Side-chain replacements in a nanobody modelled against an antibiotic biosynthesis monooxygenase

The starting design was a 112-residue nanobody that lay across helices, strands and a loop of its target, an antibiotic biosynthesis monooxygenase from Gammaproteobacteria. All structures and outcomes here were predicted by a model, not measured, and real binding may differ.

Target sequence: MAVHVLLESKIKSGQADQAIAFIQQNLDNVRSFDGCSQVKVLFDEPKQTMLFDEIWNSPDHHQRYIESISKSGVMATLVGFLEAPPTVSYLYPSAL

Starting nanobody sequence: EVQLVESGGGLVQAGGSLRLSCVASGITLNPIGVAWYRQPPGNERDWVATIFADVPFYADSVKGRFTVSRDNAKNTLYLQMNSLEPEDTATYYCWDEVNKIWGQGTLVTVSS

A model of the two together, with the target as the first chain:
Amino acid sequence: MAVHVLLESKIKSGQADQAIAFIQQNLDNVRSFDGCSQVKVLFDEPKQTMLFDEIWNSPDHHQRYIESISKSGVMATLVGFLEAPPTVSYLYPSAL
Amino acid sequence: EVQLVESGGGLVQAGGSLRLSCVASGITLNPIGVAWYRQPPGNERDWVATIFADVPFYADSVKGRFTVSRDNAKNTLYLQMNSLEPEDTATYYCWDEVNKIWGQGTLVTVSS
């Protein structure tokens, strides 16, 4: 069952451009990762709030990606731009 | 049965240390979105620390004194609490944000 993964973050003041540049360098890697079918990156107008809107084949596929970027150091660099840990939701399609 | 069980609480003098454990059973702790919260007597639950993948985050009130860590082989989240102050007195809860599960809590009392 596909899972929608929402990760909401607040970017440290003055670091939005650097965070965006880092994310751009890594988007192809996440979008091509096994089980990923969508990654959208959304911002509020001042680019302080950032949302990753993702679709994965399963929670396990997403967790394998998280492990991969933890080992490579990509996760540590990404969260270095953030004021607080991202909030995370796993959401599933409904019959509606 | 899915549960989170905290342990390691107790009575300690100001300046002392405690190590809390949170053991998950029936699920694997999610690599993201696991955290420690605390509830002082008569107050709301306050965020204390999160380990997001391998990256720790802390509330300002505990930075430099508390260390969060995870042992995946033991399916356990830890909170090392040093230089405890009476203001740290609370019931400490483990939280899994993805699965929306709270533990039962472990009471920490710090006397002056």

Residues were numbered sequentially along each chain, not by an antibody scheme. In the binder's CDR1, Pro31 and Ile32 met the target's helical Ile66 and, respectively, Gln63 and Val88. Framework Trp47 and the CDR2 residues Thr50, Phe52, Ala53, Val55 and Phe57 covered a nonpolar target patch made of Met75, Ala76, Val79, Ala84, Pro85 and Pro86. In CDR3, Glu97 and Val98 lay along the target strand from Thr87 to Tyr90, with Glu97 hydrogen-bonded to the Val88 backbone. Each variant was compared with its parent, the best design up to that point.

Replacing proline 31 with isoleucine and glycine 33 with serine made the nanobody more likely to bind, by the model. Ile31 kept proline's contacts with the target's Gln63 and Ile66 and extended to Glu67, while Ser33, like glycine, only grazed the target's Val88. The binder's Ile32 and Phe52 also reached the target's Tyr90 and Leu7, respectively. Fuller coverage of the helix may have contributed, although both replacements also altered backbone flexibility. This variant became the parent.

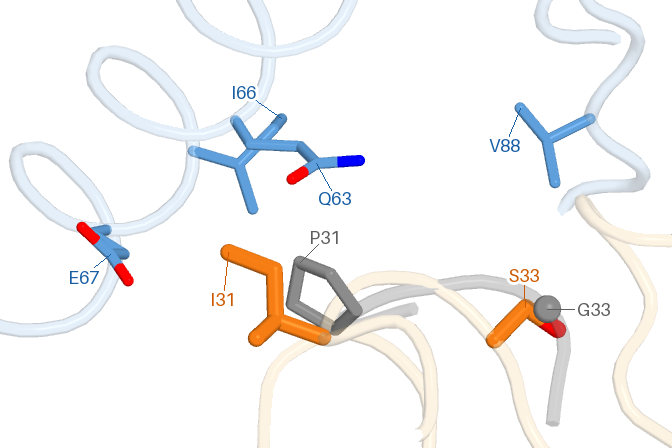
Proline 31 to isoleucine and glycine 33 to serine near target Gln63, Ile66, Glu67 and Val88, with old side chains gray, new ones orange and target residues blue. Each close-up shows one of several predicted models, with close polar atoms joined by dashes; the description keeps to bonds found in a majority of the models.

Phenylalanine 52 to leucine, with phenylalanine 57 to tryptophan, was expected to hurt. Leu52 retained the target's Pro86 but lost Leu7 and Met75, whereas Trp57 added the target's Leu82 and Glu83. Wider coverage of the loop may not have made up for losing the ring at binder position 52. The parent was kept.

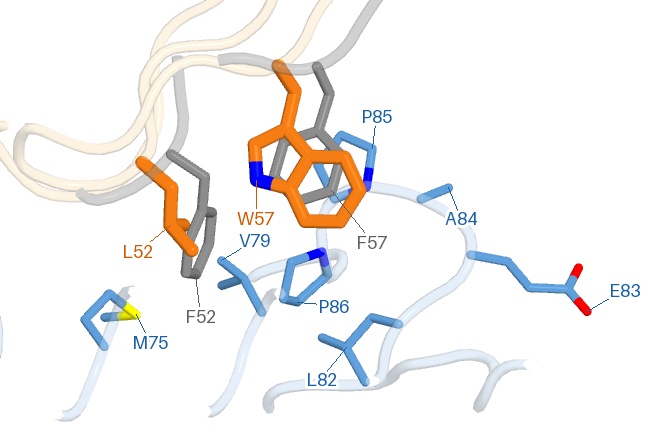
Phenylalanine 52 to leucine and phenylalanine 57 to tryptophan, with target Met75, Val79 and Leu82 to Pro86.

Alanine 53 to methionine and phenylalanine 57 to isoleucine left predicted binding about the same. The longer Met53 reached beyond the target's Met75 to Leu7 and Ile66, while Ile57 held the target's Val79 and Pro85 but lost Ala84. Nonpolar gains and losses may have balanced, and neither replacement was retained.

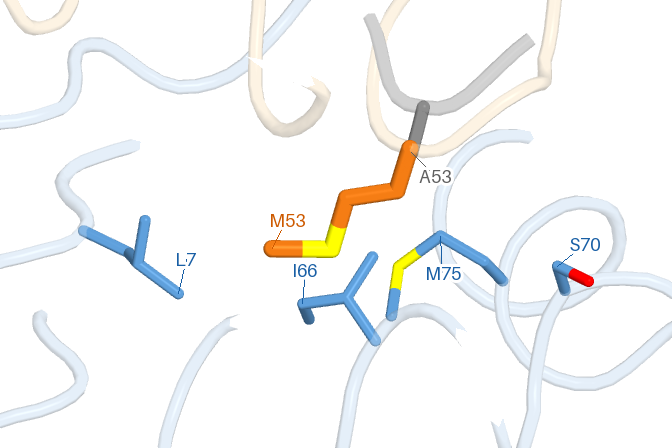
Alanine 53 to methionine, with target Leu7, Ile66, Ser70 and Met75.

The model also saw little difference when phenylalanine 57 became leucine and lysine 100 became leucine. Leu57 touched the target's Val79 and Pro85 without Ala84, and Leu100 gave up lysine's marginal contact with the target's Val88. An aliphatic side chain thus appeared adequate at binder position 57, but the parent stayed.

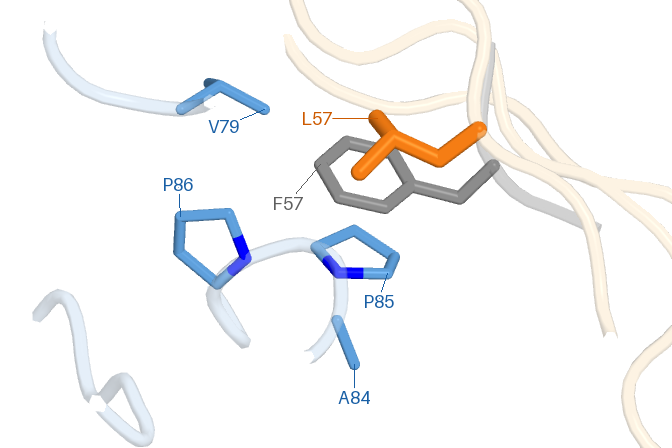
Phenylalanine 57 to leucine, with target Val79, Ala84, Pro85 and Pro86.

With isoleucine 32 changed to valine and phenylalanine 57 to glutamate, the nanobody was less likely to bind, by the model. The shorter Val32 kept the target's Val88 and met His62, but lost Gln63, Ile66 and Tyr90. Glu57 set a charge against the target's nonpolar Val79 and Pro85, where shedding its surrounding water would be costly. Either change could have been responsible, and both were dropped.

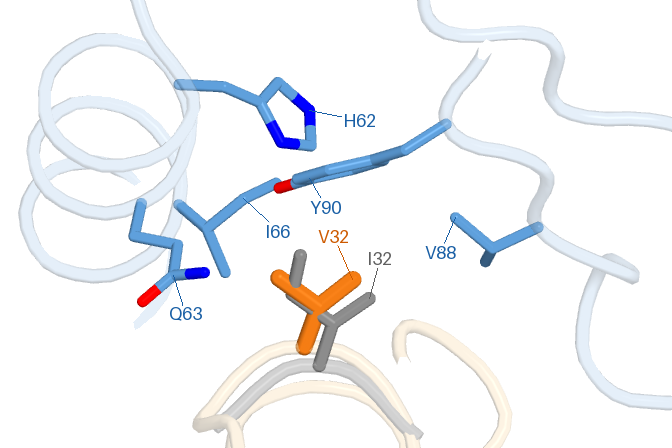
Isoleucine 32 to valine, with target His62, Gln63, Ile66, Val88 and Tyr90.

Isoleucine 32 to tryptophan, together with phenylalanine 57 to leucine, was expected to hurt greatly. Trp32 still met the target's Ile66, Val88 and Tyr90, exchanging Gln63 for His62, and the binder's Phe52 lost the target's Leu7. Because Leu57 had been tolerated earlier and made the same contacts here, the tryptophan was the likelier cause, perhaps being too bulky for the space between helix and strand. The variant was discarded.

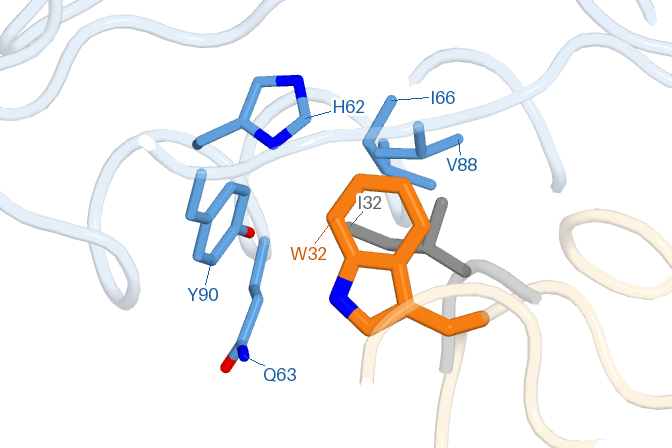
Isoleucine 32 to tryptophan, with target His62, Gln63, Ile66, Val88 and Tyr90.

A variant combining isoleucine 31 to histidine, glutamate 97 to arginine and lysine 100 to asparagine was far less likely to bind, by the model. His31 formed a hydrogen bond to the target's Gln63 but gave up isoleucine's packing along the helix. Arg97 preserved the bond to the target's Val88 backbone despite the reversed charge, and Asn100 had no lasting contact. Lost packing or altered charge may have mattered, but the effects could not be separated. None was kept.

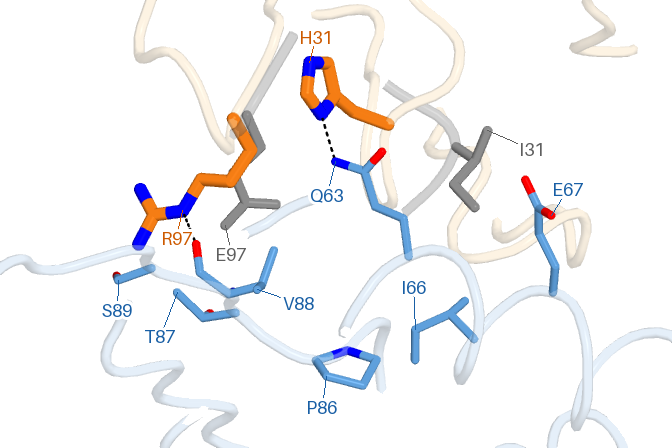
Isoleucine 31 to histidine and glutamate 97 to arginine, with target Gln63, Ile66, Glu67 and Pro86 to Ser89.

Aspartate 54 to asparagine and proline 56 to threonine were together expected to help. Aspartate had only brushed the target's Ser70, whereas Asn54 rested against it and hydrogen-bonded to its backbone. An amide can donate a hydrogen bond to a backbone carbonyl, which a carboxylate cannot, and this may explain the gain. Binder position 56 stayed clear of the target, so any effect there was probably indirect. Both replacements passed into the new parent.

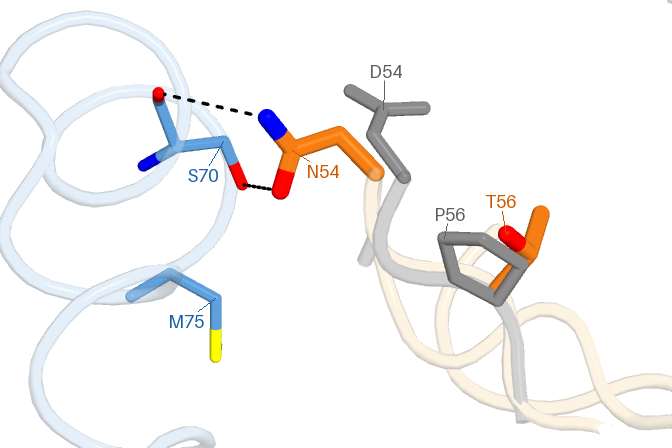
Aspartate 54 to asparagine and proline 56 to threonine, with target Ser70 and Met75.

Returning asparagine 54 to aspartate while changing lysine 100 to arginine had no clear effect on predicted binding. The bond to the target's Ser70 disappeared, but Arg100 formed one with the target's Ser89, which lysine had only skimmed. One polar contact may have compensated for the other. The parent kept Asn54 and Lys100.

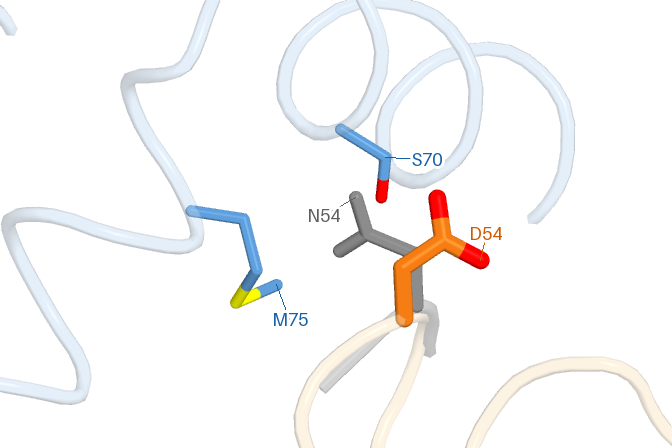
Asparagine 54 to aspartate, with target Ser70 and Met75.

Isoleucine 32 to phenylalanine, paired with phenylalanine 57 to methionine, was expected neither to help nor to hurt. Phe32 added the target's Leu7 and His62 to Ile66 and Val88, although the binder's Phe52 lost Leu7 in turn. Met57 reproduced the old ring's contacts with the target's Val79, Ala84 and Pro85. Both sites seemed to accept these nonpolar alternatives, which were not carried forward.

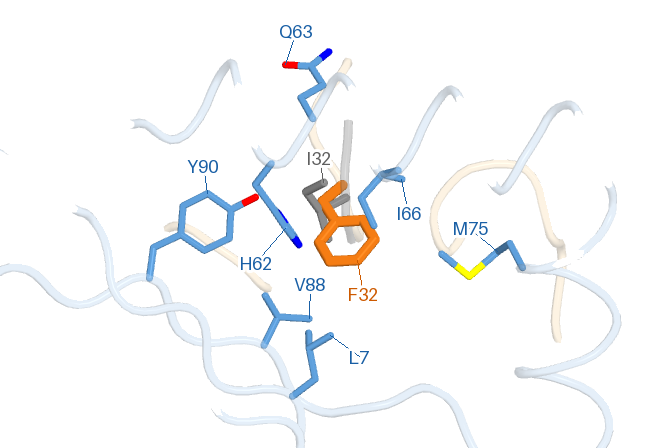
Isoleucine 32 to phenylalanine, with target Leu7, His62, Gln63, Ile66, Met75, Val88 and Tyr90.

Isoleucine 31 to phenylalanine and isoleucine 32 to leucine gave a variant about as likely to bind as the parent, by the model. Phe31 kept the target's Gln63 and traded Glu67 for Ile66 and Tyr90, while Leu32 met the target's Ile66 and Val88 just as isoleucine had. Hydrophobic coverage was apparently preserved, and the parent was unchanged.

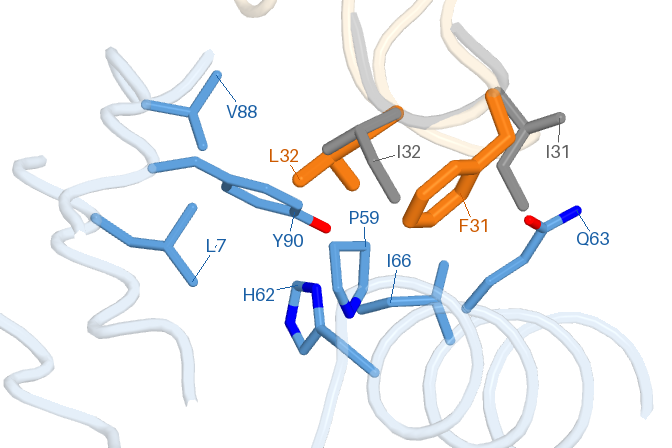
Isoleucine 31 to phenylalanine and isoleucine 32 to leucine, with target Leu7, Pro59, His62, Gln63, Ile66, Val88 and Tyr90.

Changing isoleucine 31 to valine, threonine 50 to valine and alanine 53 to arginine sharply lowered the predicted likelihood of binding. Val31 reached only the target's Gln63, and Val50 kept threonine's contact with the target's Pro85. Arg53 left the target's Met75 for Ile66 and a salt bridge with Glu67, and the binder's Asn54 lost its bond to the target's Ser70. The salt bridge apparently did not offset these losses, and the variant was set aside.

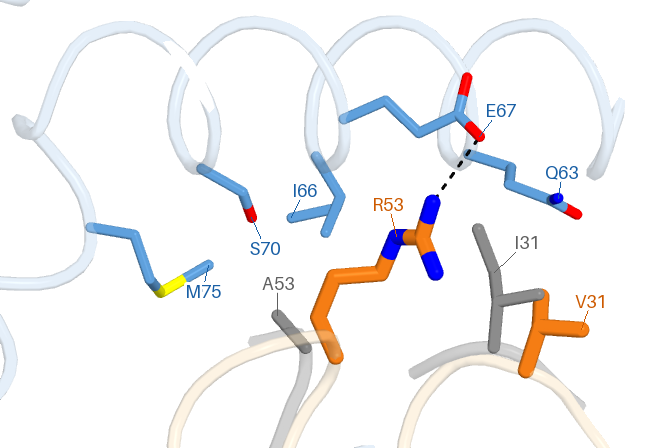
Isoleucine 31 to valine and alanine 53 to arginine, with target Gln63, Ile66, Glu67, Ser70 and Met75.

Isoleucine 32 to leucine, phenylalanine 52 to tyrosine and lysine 100 to arginine jointly made binding more likely, by the model. Leu32 again matched isoleucine's contacts. Tyr52 kept the target's Met75 and Pro86 and exchanged Leu7 for Val79 and Val88, so that its ring spanned helix, loop and strand. Arg100, whose guanidinium group can donate hydrogen bonds in several directions, bonded to the target's Ser89 and Val88 backbone. Tyrosine and arginine were both plausible contributors, though neither was tested alone. This variant became the parent.

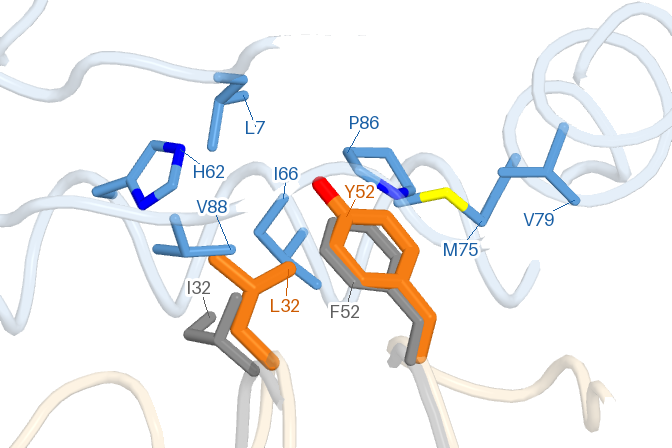
Isoleucine 32 to leucine and phenylalanine 52 to tyrosine, with target Leu7, His62, Ile66, Met75, Val79, Pro86 and Val88.

Isoleucine 31 to threonine with asparagine 54 to tyrosine was expected to hurt. The small, polar Thr31 lost the target's Ile66 and Glu67 and scarcely reached Gln63. Tyr54 left the target's Ser70 to lie against Glu67 and hydrogen-bond with it. That bond seemed a poor exchange for the lost contacts, and the parent was retained.

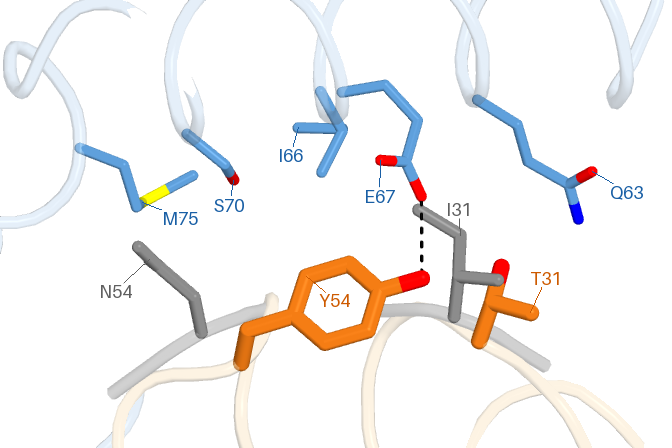
Isoleucine 31 to threonine and asparagine 54 to tyrosine, with target Gln63, Ile66, Glu67, Ser70 and Met75.

Threonine 50 to serine and phenylalanine 57 to tyrosine made the nanobody much less likely to bind, by the model. Without threonine's methyl group, Ser50 was left with only faint contact to the target's Pro85. Tyr57 lost the target's Ala84, and the binder's Asn54 separated from the target's Ser70. CDR2 may have shifted as a whole, although the contacts did not fully explain so large an effect. Neither replacement was adopted.

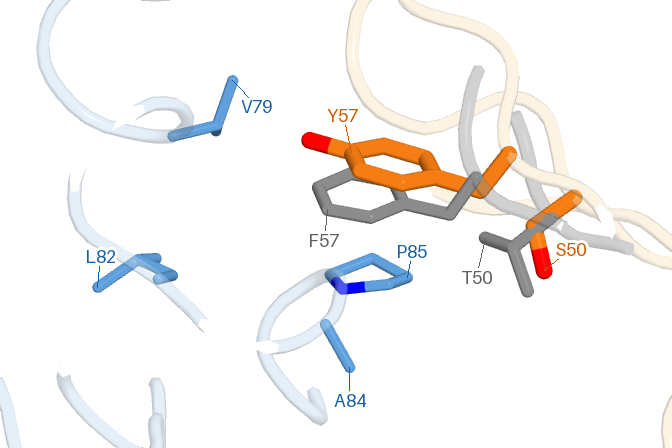
Threonine 50 to serine and phenylalanine 57 to tyrosine, with target Val79, Leu82, Ala84 and Pro85.

Serine 33 to arginine, phenylalanine 57 to serine and glutamate 97 to aspartate were expected to hurt severely. Arg33 gained contact with the target's Val88 and a hydrogen bond to the Pro86 backbone. However, Ser57 lost the target's Val79 and Ala84, and the binder's Trp47 lost the target's Pro85. The shorter Asp97 kept its backbone bond but no longer lay against the target's Thr87 and Val88. Reduced packing was a plausible cause, and the parent stood.

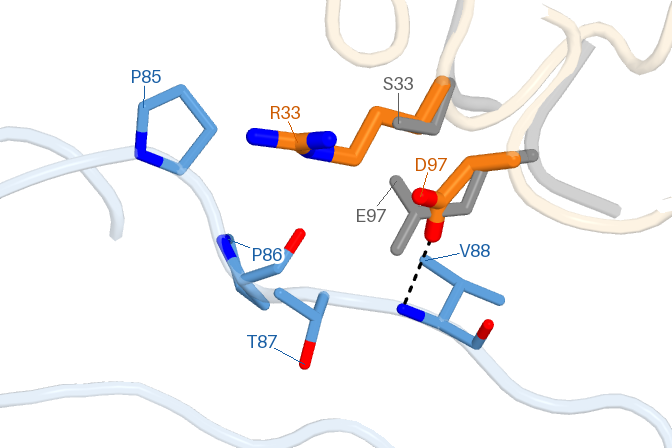
Serine 33 to arginine and glutamate 97 to aspartate, with target Pro85, Pro86, Thr87 and Val88.

The best design overall was therefore the parent carrying Ile31, Leu32, Ser33, Tyr52, Asn54, Thr56 and Arg100. By the model, it was far more likely to bind than the starting design, and its interface was predicted with confidence.

Final nanobody sequence: EVQLVESGGGLVQAGGSLRLSCVASGITLNILSVAWYRQPPGNERDWVATIYANVTFYADSVKGRFTVSRDNAKNTLYLQMNSLEPEDTATYYCWDEVNRIWGQGTLVTVSS

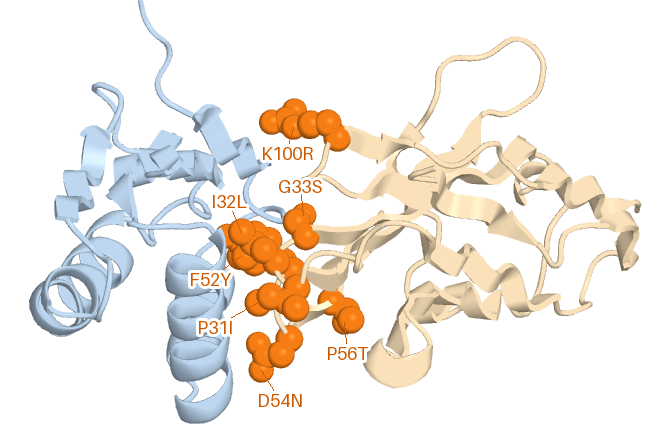
The final complex, with the target pale blue, the binder pale orange and side chains that differ from the start as orange spheres.

Although the replacements were always tested in combination, the predictions favored nonpolar coverage of this target, edged with hydrogen bonds. Against the target's Ile66 and Val88 and their neighbors, they favored isoleucine at binder position 31 and leucine or isoleucine at 32, with phenylalanine tolerated at either. The target surface from Met75 to Pro86 suited an aromatic ring at binder position 52 and phenylalanine or a sizeable aliphatic residue at 57, supported by Trp47, Thr50, Ala53 and Val55. The preferred polar contacts ran from the binder's Asn54 to the target's Ser70, and from the binder's Glu97 and Arg100 to the target's strand at Val88 and Ser89. The predictions argued against small or polar residues at binder position 31, tryptophan at 32, charged or hydroxyl-bearing residues at 57, and new polar bonds gained at the expense of existing packing.